Student: How does an antibody grip a small, largely helical surface where charged side chains sit among leucines and exposed backbone? The target is an AraC family transcriptional regulator from Pseudomonas, possibly just one domain of it.

Target sequence: MSEGFQRALQQSPMQYVKALRLDAARNELLCSGSDRLVSEVAEAWGFNHLGRFSEQYRRRFGELPSSTPRG

Starting antibody Fv: VH: EVKLVESEGGLVQPGSSMKFSCTASGFTFSSYLMAWVRQVPGKGLEWVANIFGRGSSTDYLDSLKSRFIISRDNAKNILYLQMSSLKSEDTATYYCARAGRGDTFQYWGQGTTLTVSS VL: DIVMTQSQKFMSTSVGDRVSVTCKASQNVYDEVAWYQQKPGQSPKALIYSASNRVSGVPDRFTGSGSGTDFTLTINNVQSEDLAYFCQQNLSDPRTFGGGTKLEIK

The predicted pose of the binder on its target:
């Protein structure tokens, strides 16, 4: 199951969980006021490196976390 | 009023260790990423390290990673920088800084000077 | 590491002038640039975040512009206390600063 799943989806289970965390982080930014800092959101969703979070976020959503519209 | 106050600096010999502290007041300390930034006299600014608000993760300038440790005590509102195996190139003024909007360092302490000399 | 270059280390100017301080990033940093002012014997003071947003309490004579790799801090009505300016990229660690531009006020 896990190897067949990984090959079919072109990603590992860990990569899949990371994508879900990025989605949750974006949803939090979209629903938050401008006073909610990117570093706070990154920490809340278990990201341990702010610059790497920002790049991974940009790759997934086409914009930086700091540029994400707020509620 | 946001206030950041670094501990007293000093003159130490190469190979020594030193620990700076930065006492924070006027804001919810645990909600903010904190950093140390240093400035060599007459030269530019260099980011040293940062630490997330809850202390869950740290990051360092690669050349300092083996010798410097950033930490925080959120119960006492104190940020620390532990420095070991000090070299003459570590001579600088060290600033405690708090992140704000745009991840910009909006608040700075007065700075504390470390001199590493034989 | 992202290198931030301020090609003008010193600039001569006079009180009342309009001055543009430039900064170039070694790669695309989008709008993740901050500007700081530093006066002699003082810690840096943030002026601009996200390339063009003025920090609260900063006079409107300071204006940030640019995106991508080329950034400018424009200072209108230069005053005698305007001394040194640093850019910084906030996109990735290590956070890196420009070498600074010092105004020589005549």
């Amino acid at each position: 199951m896990s190897e067949g799943f990984q090959r079919a989806l072109q990603q590992s289970p860990m990569q899949y969980v990371k994508a879900l965390r990025l989605d949750a982080a974006r949803n939090e930014l979209l629903c938050s006021g401008s006073d909610r800092l990117v570093s706070e959101v990154a920490e809340a969703w278990g990201f341990n490196h702010l610059g790497r979070f920002s790049e991974q976020y940009r790759r997934r959503f086409g914009e930086l976390p700091s540029s994400t519209p707020r509620g | 009023e946001v206030k950041l106050v670094e501990s007293e600096g000093g003159l130490v010999q190469p190979g020594s260790s030193m620990k700076f502290s930065c006492t924070a007041s006027g804001f919810t300390f645990s909600s903010y990423l904190m950093a140390w930034v240093r400035q060599v006299p007459g030269k530019g600014l260099e980011w040293v390290a940062n630490i997330f608000g809850r202390g869950s993760s740290t990051d360092y300038l690669d050349s300092l990673k083996s010798r410097f440790i950033i930490s925080r005590d959120n119960a006492k509102n104190i940020l620390y920088l532990q420095m070991s195996s000090l070299k003459s190139e570590d001579t600088a003024t060290y600033y405690c800084a708090r992140a704000g909007r745009g991840d910009t360092f909006q608040y700075w302490g007065q700075g504390t000077t470390l001199t590493v000399s034989s | 590491d992202i290198v931030m270059t301020q090609s003008q280390k010193f600039m001569s100017t006079s009180v009342g002038d309009r001055v543009s301080v430039t900064c170039k990033a070694s790669q695309n940093v989008y709008d993740e640039v901050a500007w700081y002012q530093q006066k002699p014997g003082q810690s840096p003071k943030a002026l601009i975040y996200s390339a063009s947003n003025r920090v609260s309490g900063v006079p409107d004579r300071f204006t940030g512009s640019g995106s991508g790799t080329d950034f400018t801090l424009t200072i209108n009505n230069v005053q005698s206390e305007d001394l040194a300016y640093f850019c910084q990229q906030n996109l990735s660690d290590p956070r890196t600063f420009g070498g600074g531009t010092k105004l020589e006020i005549k």

Tutor: It has to cover the greasy patches while finding partners for the polar groups it buries. Every structure and binding effect here comes from prediction, not measurement. Numbering is sequential along each chain. Antibody residues are marked heavy or light, and all others are the target's. Each mutant is compared with the parent, the best design so far.

Student: What does heavy S57G do to target engagement?

Tutor: Predicted engagement is much stronger, and this mutant becomes the parent. The CDR-H2 serine packs on N48 and hydrogen-bonds to its backbone, whereas glycine only grazes it. Heavy F52, however, gains contact with A42. Glycine's flexibility may let the loop settle better, outweighing the lost bond.

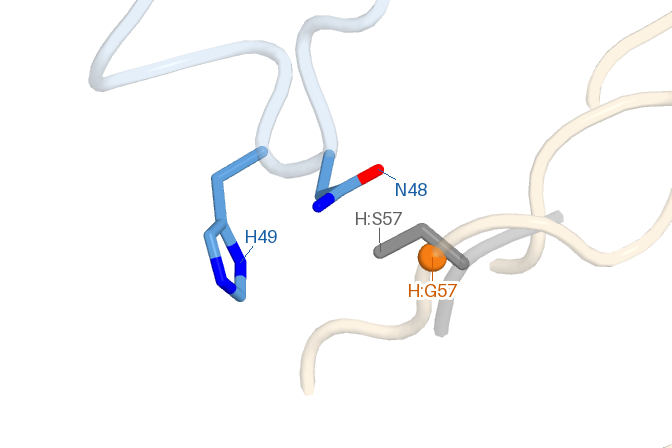
Heavy S57G near target N48 and H49, with the old side chain gray, the new orange and the target blue, as in all close-ups. Only one of the repeated predictions is pictured each time, with dashes for its possible hydrogen bonds; the text counts only contacts that most of the models share.

Student: Before I order heavy F52M + light R95W, does it hurt binding?

Tutor: No, it is predicted to help, so both replacements carry forward. Methionine keeps the phenylalanine's contacts with S39, E43 and N48 but gives up A42, H49 and L50. In CDR-L3, tryptophan packs against L50, which arginine hardly reached, and heavy S56 gains a hydrogen bond to N48. An aromatic ring plausibly suits that leucine, though the two replacements aren't separated.

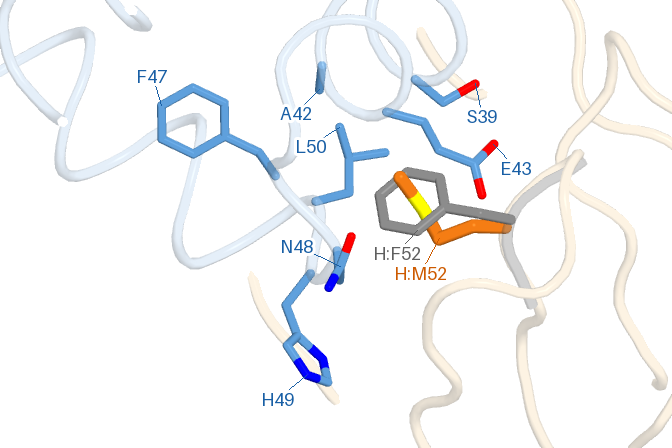
Heavy F52M with target S39, A42, E43 and F47 through L50.

Student: Is heavy M52R + heavy D103R a good or bad idea for binding?

Tutor: Bad: predicted binding drops steeply, and the parent stays. The methionine lay against S39, E43 and N48, and the CDR-H3 aspartate against L50. The mutant has no reliable pose, so I can't describe new contacts. Two long, positive side chains may be hard to bury here.

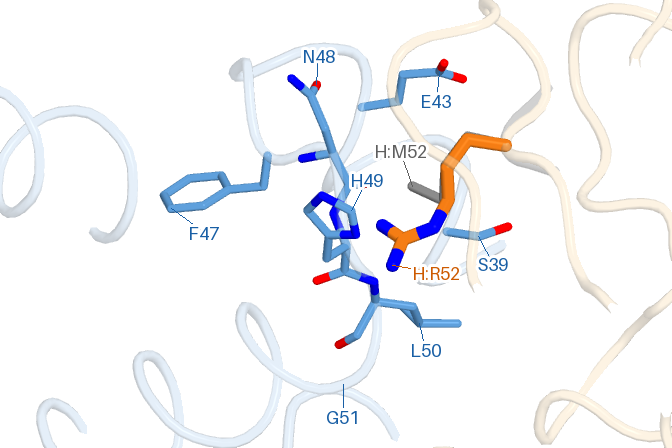
Heavy M52R laid onto the parent's pose, with target S39, E43 and F47 through G51.

Student: Does heavy T58S + heavy R101K sacrifice binding strength?

Tutor: No, modelled strength improves, giving a new parent. The CDR-H3 lysine keeps the arginine's packing and hydrogen bond with S34 and adds a salt bridge to D35, which this parent's arginine lacks. Heavy position 58 stays peripheral with either residue. The charge pair is a plausible cause, but it isn't isolated.

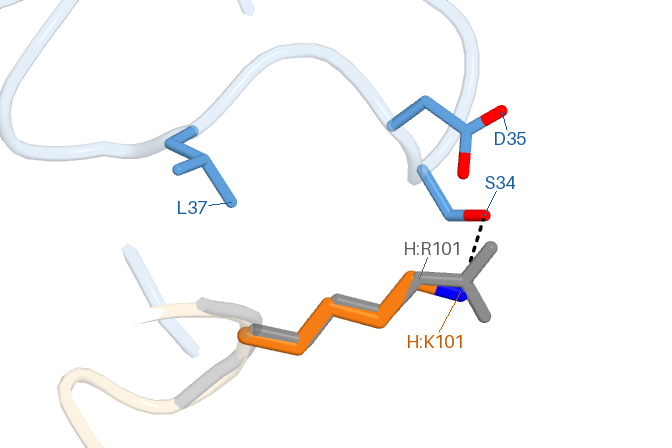
Heavy R101K with target S34, D35 and L37.

Student: Is heavy L33Y a gain-of-affinity replacement?

Tutor: No, it reduces predicted affinity, so leucine stays. Both CDR-H1 side chains pack on S39 and L50, and the mutant even gains hydrogen bonds from heavy D103 to V38 and S39. The contacts don't explain the loss; perhaps the ring is too bulky.

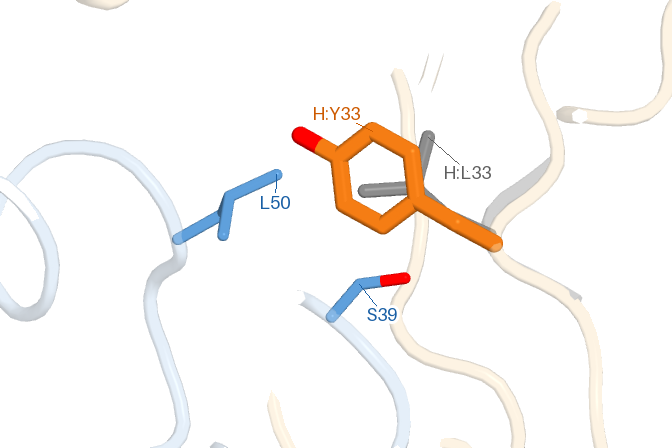
Heavy L33Y with target S39 and L50.

Student: Should I prioritize light D31N + light P94S?

Tutor: Yes, computed binding rises, and this becomes the parent. Neither position had a steady contact, and now the CDR-L1 asparagine merely brushes S66 and S67. The gains lie elsewhere: heavy D59 forms a salt bridge with R52, and heavy D103 bonds to the backbone of V38 and S39. That suggests an indirect effect on how the loops sit.

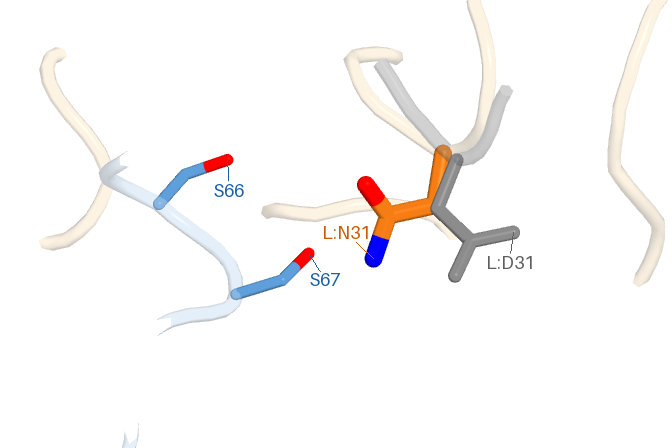
Light D31N with target S66 and S67.

Student: How would heavy D103Y + light D93R affect engagement?

Tutor: Probably weaker engagement, so the parent stands. Tyrosine trades the hydrogen bonds to V38 and S39 for packing on V38 and a bond to S54. Light D93 had a salt bridge to R52 and bonds to the G51 and R52 backbone. Arginine loses these and brings a like charge toward R52, whose bridge to heavy D59 also disappears.

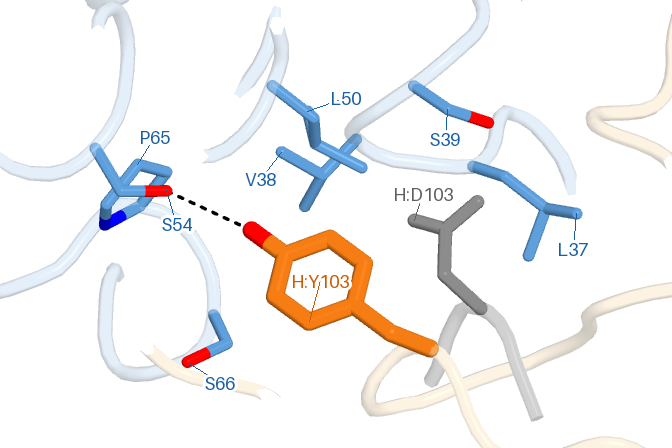
Heavy D103Y with target L37, V38, S39, L50, S54, P65 and S66.

Student: Would ordering heavy G57S + heavy D59S cost me binding?

Tutor: Yes, binding is expected to suffer, and neither is kept. Heavy S57 regains its bond to the N48 backbone, but heavy S59 loses the aspartate's hydrogen bond to H49 and salt bridge to R52. Either could be responsible, since glycine was already favored at heavy 57.

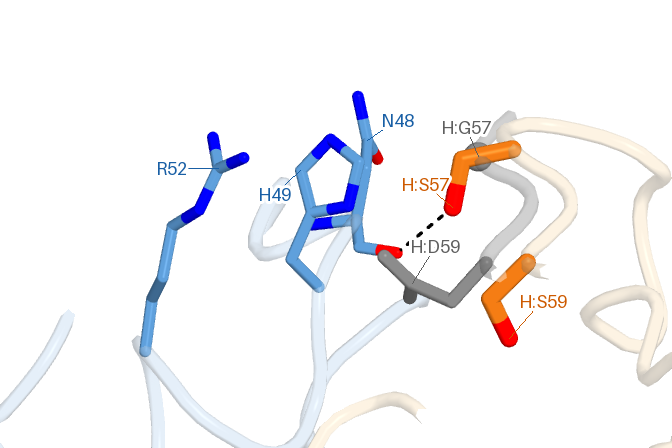
Heavy G57S + heavy D59S with target N48, H49 and R52.

Student: Heavy A99Y + light D93G: good idea or bad?

Tutor: Bad, as modelled binding drops; the parent remains. Alanine only skimmed L37, while the CDR-H3 tyrosine packs on L37, S39 and L50 and bonds to the S39 backbone. But glycine forfeits light D93's hold on G51 and R52, and heavy D59 loses its salt bridge. The added packing apparently cannot compensate.

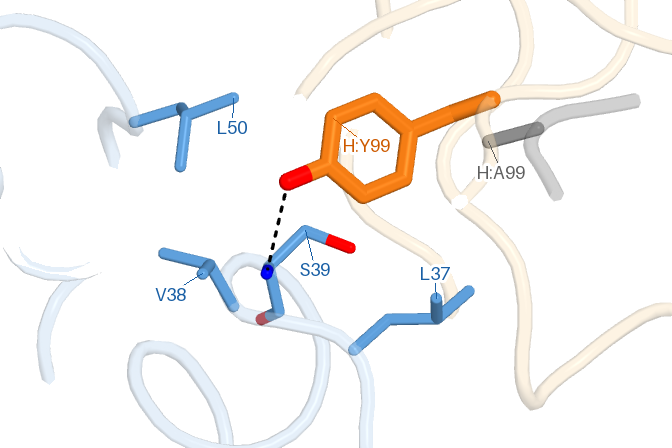
Heavy A99Y with target L37, V38, S39 and L50.

Student: Is any strength sacrificed with light E32D + light D93P?

Tutor: Yes, predicted strength falls, so we keep the parent. The shorter acid at light 32 still bonds to S66 but no longer packs on L64. Proline has no carboxylate to offer R52 or the neighboring backbone, and again heavy D59's bridge goes too.

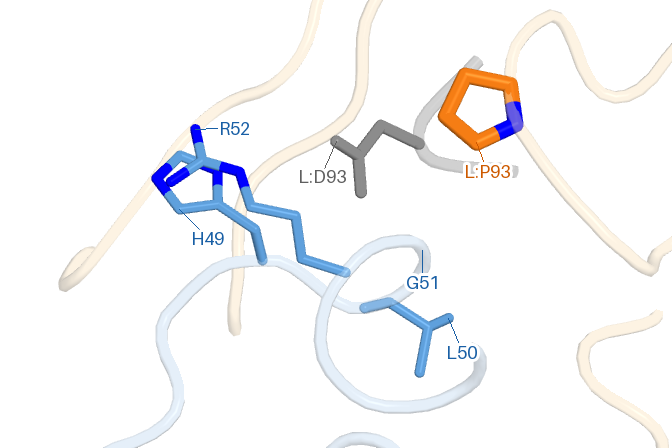
Light D93P with target H49, L50, G51 and R52.

Student: Does heavy S31N + light D93Y gain affinity?

Tutor: No, computed affinity falls sharply, and the mutant is dropped. The CDR-H1 asparagine packs on E40, which serine scarcely touched. Tyrosine only grazes G51, and both salt bridges to R52 vanish, along with heavy D103's backbone bonds. Losing light D93 looks the likelier cause.

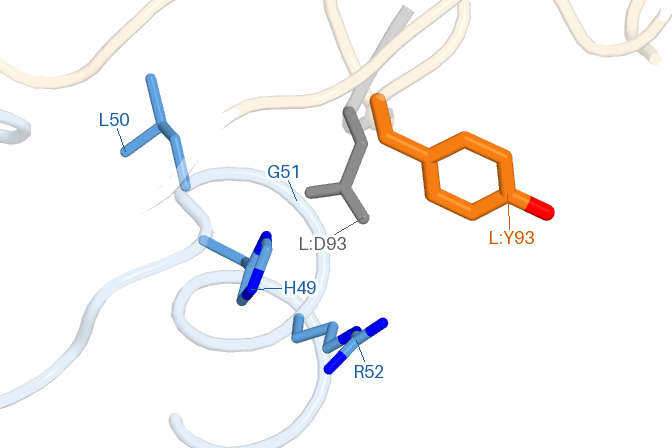
Light D93Y with target H49, L50, G51 and R52.

Student: Does heavy G100D + heavy D103Q deserve priority?

Tutor: Not particularly: predicted binding is about the same, and the parent stays. Heavy 100 only brushes L37 either way. Glutamine keeps the L50 packing but loses the bonds to V38 and S39, while heavy S31 gains one to E40. So heavy D103's bonds may be dispensable, or their loss is offset.

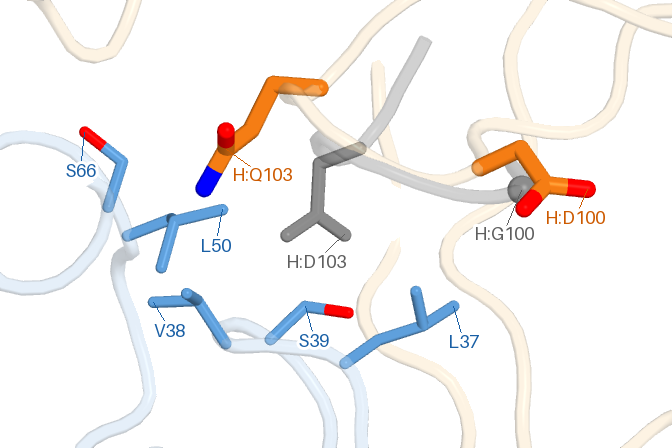
Heavy D103Q + heavy G100D with target L37, V38, S39, L50 and S66.

Student: What follows for engagement from heavy G57S + heavy D59L?

Tutor: Probably much weaker engagement, so neither carries forward. Serine again bonds to the N48 backbone, while leucine hardly meets H49 and cannot pair with R52. This fares worse than the version with heavy S59, suggesting that a greasy side chain is especially unsuited to this polar spot.

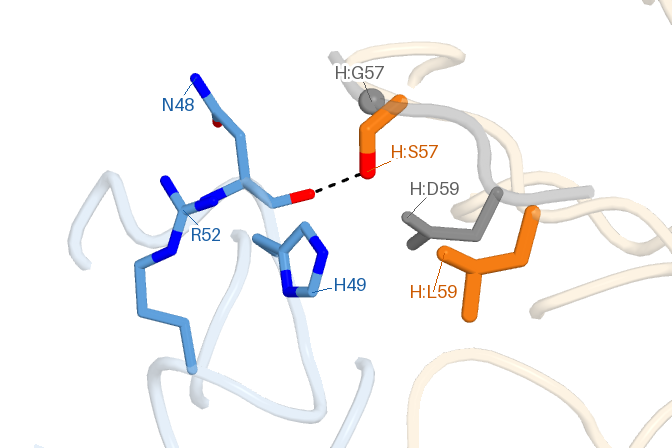
Heavy D59L + heavy G57S with target N48, H49 and R52.

Student: Before heavy M52Y + heavy G100K goes on my order, does it harm binding?

Tutor: Yes, severely in the prediction, and the parent is retained. Tyrosine keeps methionine's contacts and adds packing and backbone hydrogen bonds at H49 and L50, while lysine just grazes L37, as glycine did. Yet heavy D59 loses R52 and heavy D103 loses V38. Accommodating the hydroxyl may shift the interface, though the lysine could also contribute.

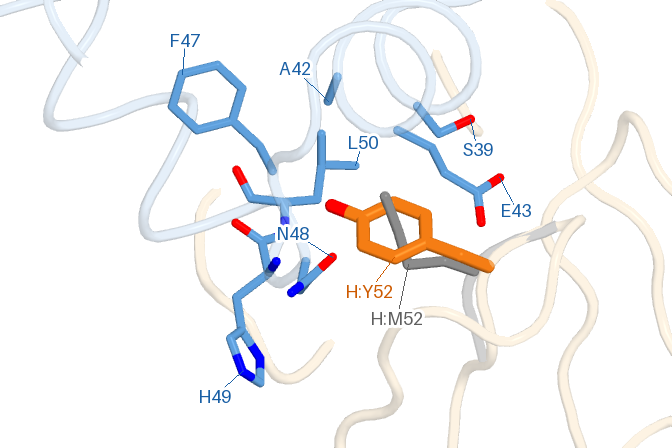
Heavy M52Y with target S39, A42, E43 and F47 through L50.

Student: Good or bad for binding: heavy M52F + heavy T104S?

Tutor: Neither. Modelled binding holds roughly steady, and the parent stays. Phenylalanine regains A42, H49 and L50, but heavy S56 loses its hold on N48. Heavy 104 has no steady contact with either residue. This hints that light W95 mattered more than the methionine in their earlier joint gain.

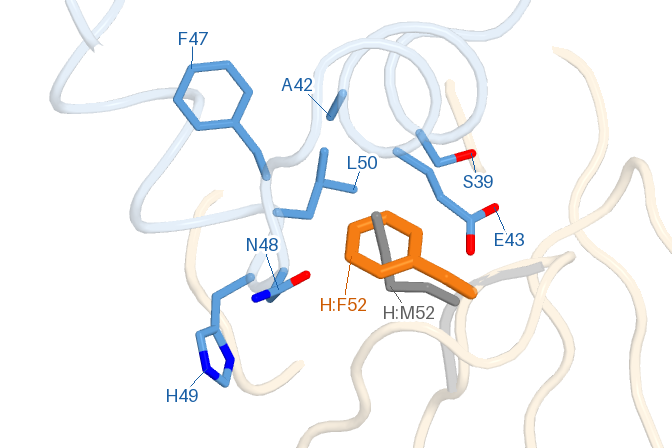
Heavy M52F with target S39, A42, E43 and F47 through L50.

Student: Does heavy S31N + heavy S58R give up strength?

Tutor: No, predicted strength is about preserved, without displacing the parent. Before and after, heavy 31 only skims E40 and heavy 58 only skims H49. Both look like tolerant edge positions, which further implicates light D93Y in the earlier drop.

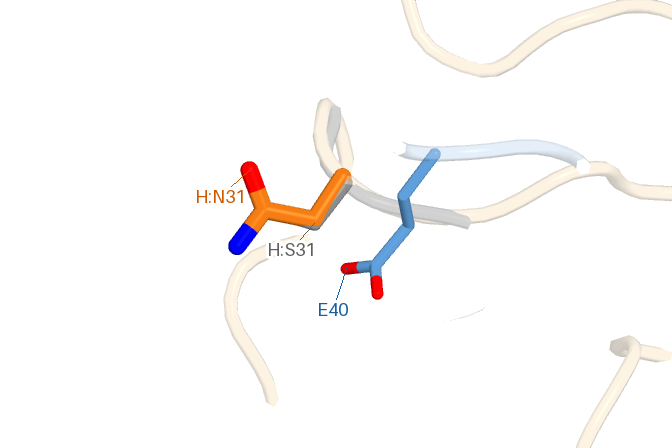
Heavy S31N with target E40.

Student: Which design is best overall?

Tutor: The one carrying heavy F52M + S57G + T58S + R101K and light D31N + P94S + R95W. It is predicted to bind far better than the start, with a confidently modelled interface.

Its sequence: VH: EVKLVESEGGLVQPGSSMKFSCTASGFTFSSYLMAWVRQVPGKGLEWVANIMGRGSGSDYLDSLKSRFIISRDNAKNILYLQMSSLKSEDTATYYCARAGKGDTFQYWGQGTTLTVSS VL: DIVMTQSQKFMSTSVGDRVSVTCKASQNVYNEVAWYQQKPGQSPKALIYSASNRVSGVPDRFTGSGSGTDFTLTINNVQSEDLAYFCQQNLSDSWTFGGGTKLEIK

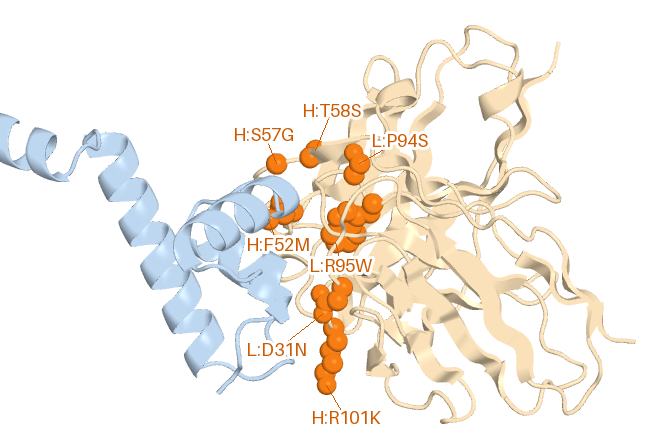
The whole final complex, with the target pale blue, the antibody pale orange and side chains that differ from the start as orange spheres.

Student: So what does this target want from a binder?

Tutor: The predictions favor acids at light 93 and heavy 59 for the target's R52, and lysine at heavy 101 for D35. They favor glycine at heavy 57, in a loop that hydrogen-bonds to E43 and N48. Packing comes from leucine at heavy 33, methionine or phenylalanine at heavy 52, and tryptophan at light 95 against L50. Light Y30, E32 and L91 cover L64, while heavy 103 appears to accept aspartate or glutamine.

They disfavor tyrosine at heavy 33 and every mutant that removes either acid facing R52. Arginine or tyrosine at heavy 52 or 103 also looks risky, although those, like most replacements here, appear only in pairs. Extra contacts bring no predicted gain in any mutant that loses the salt bridges to R52.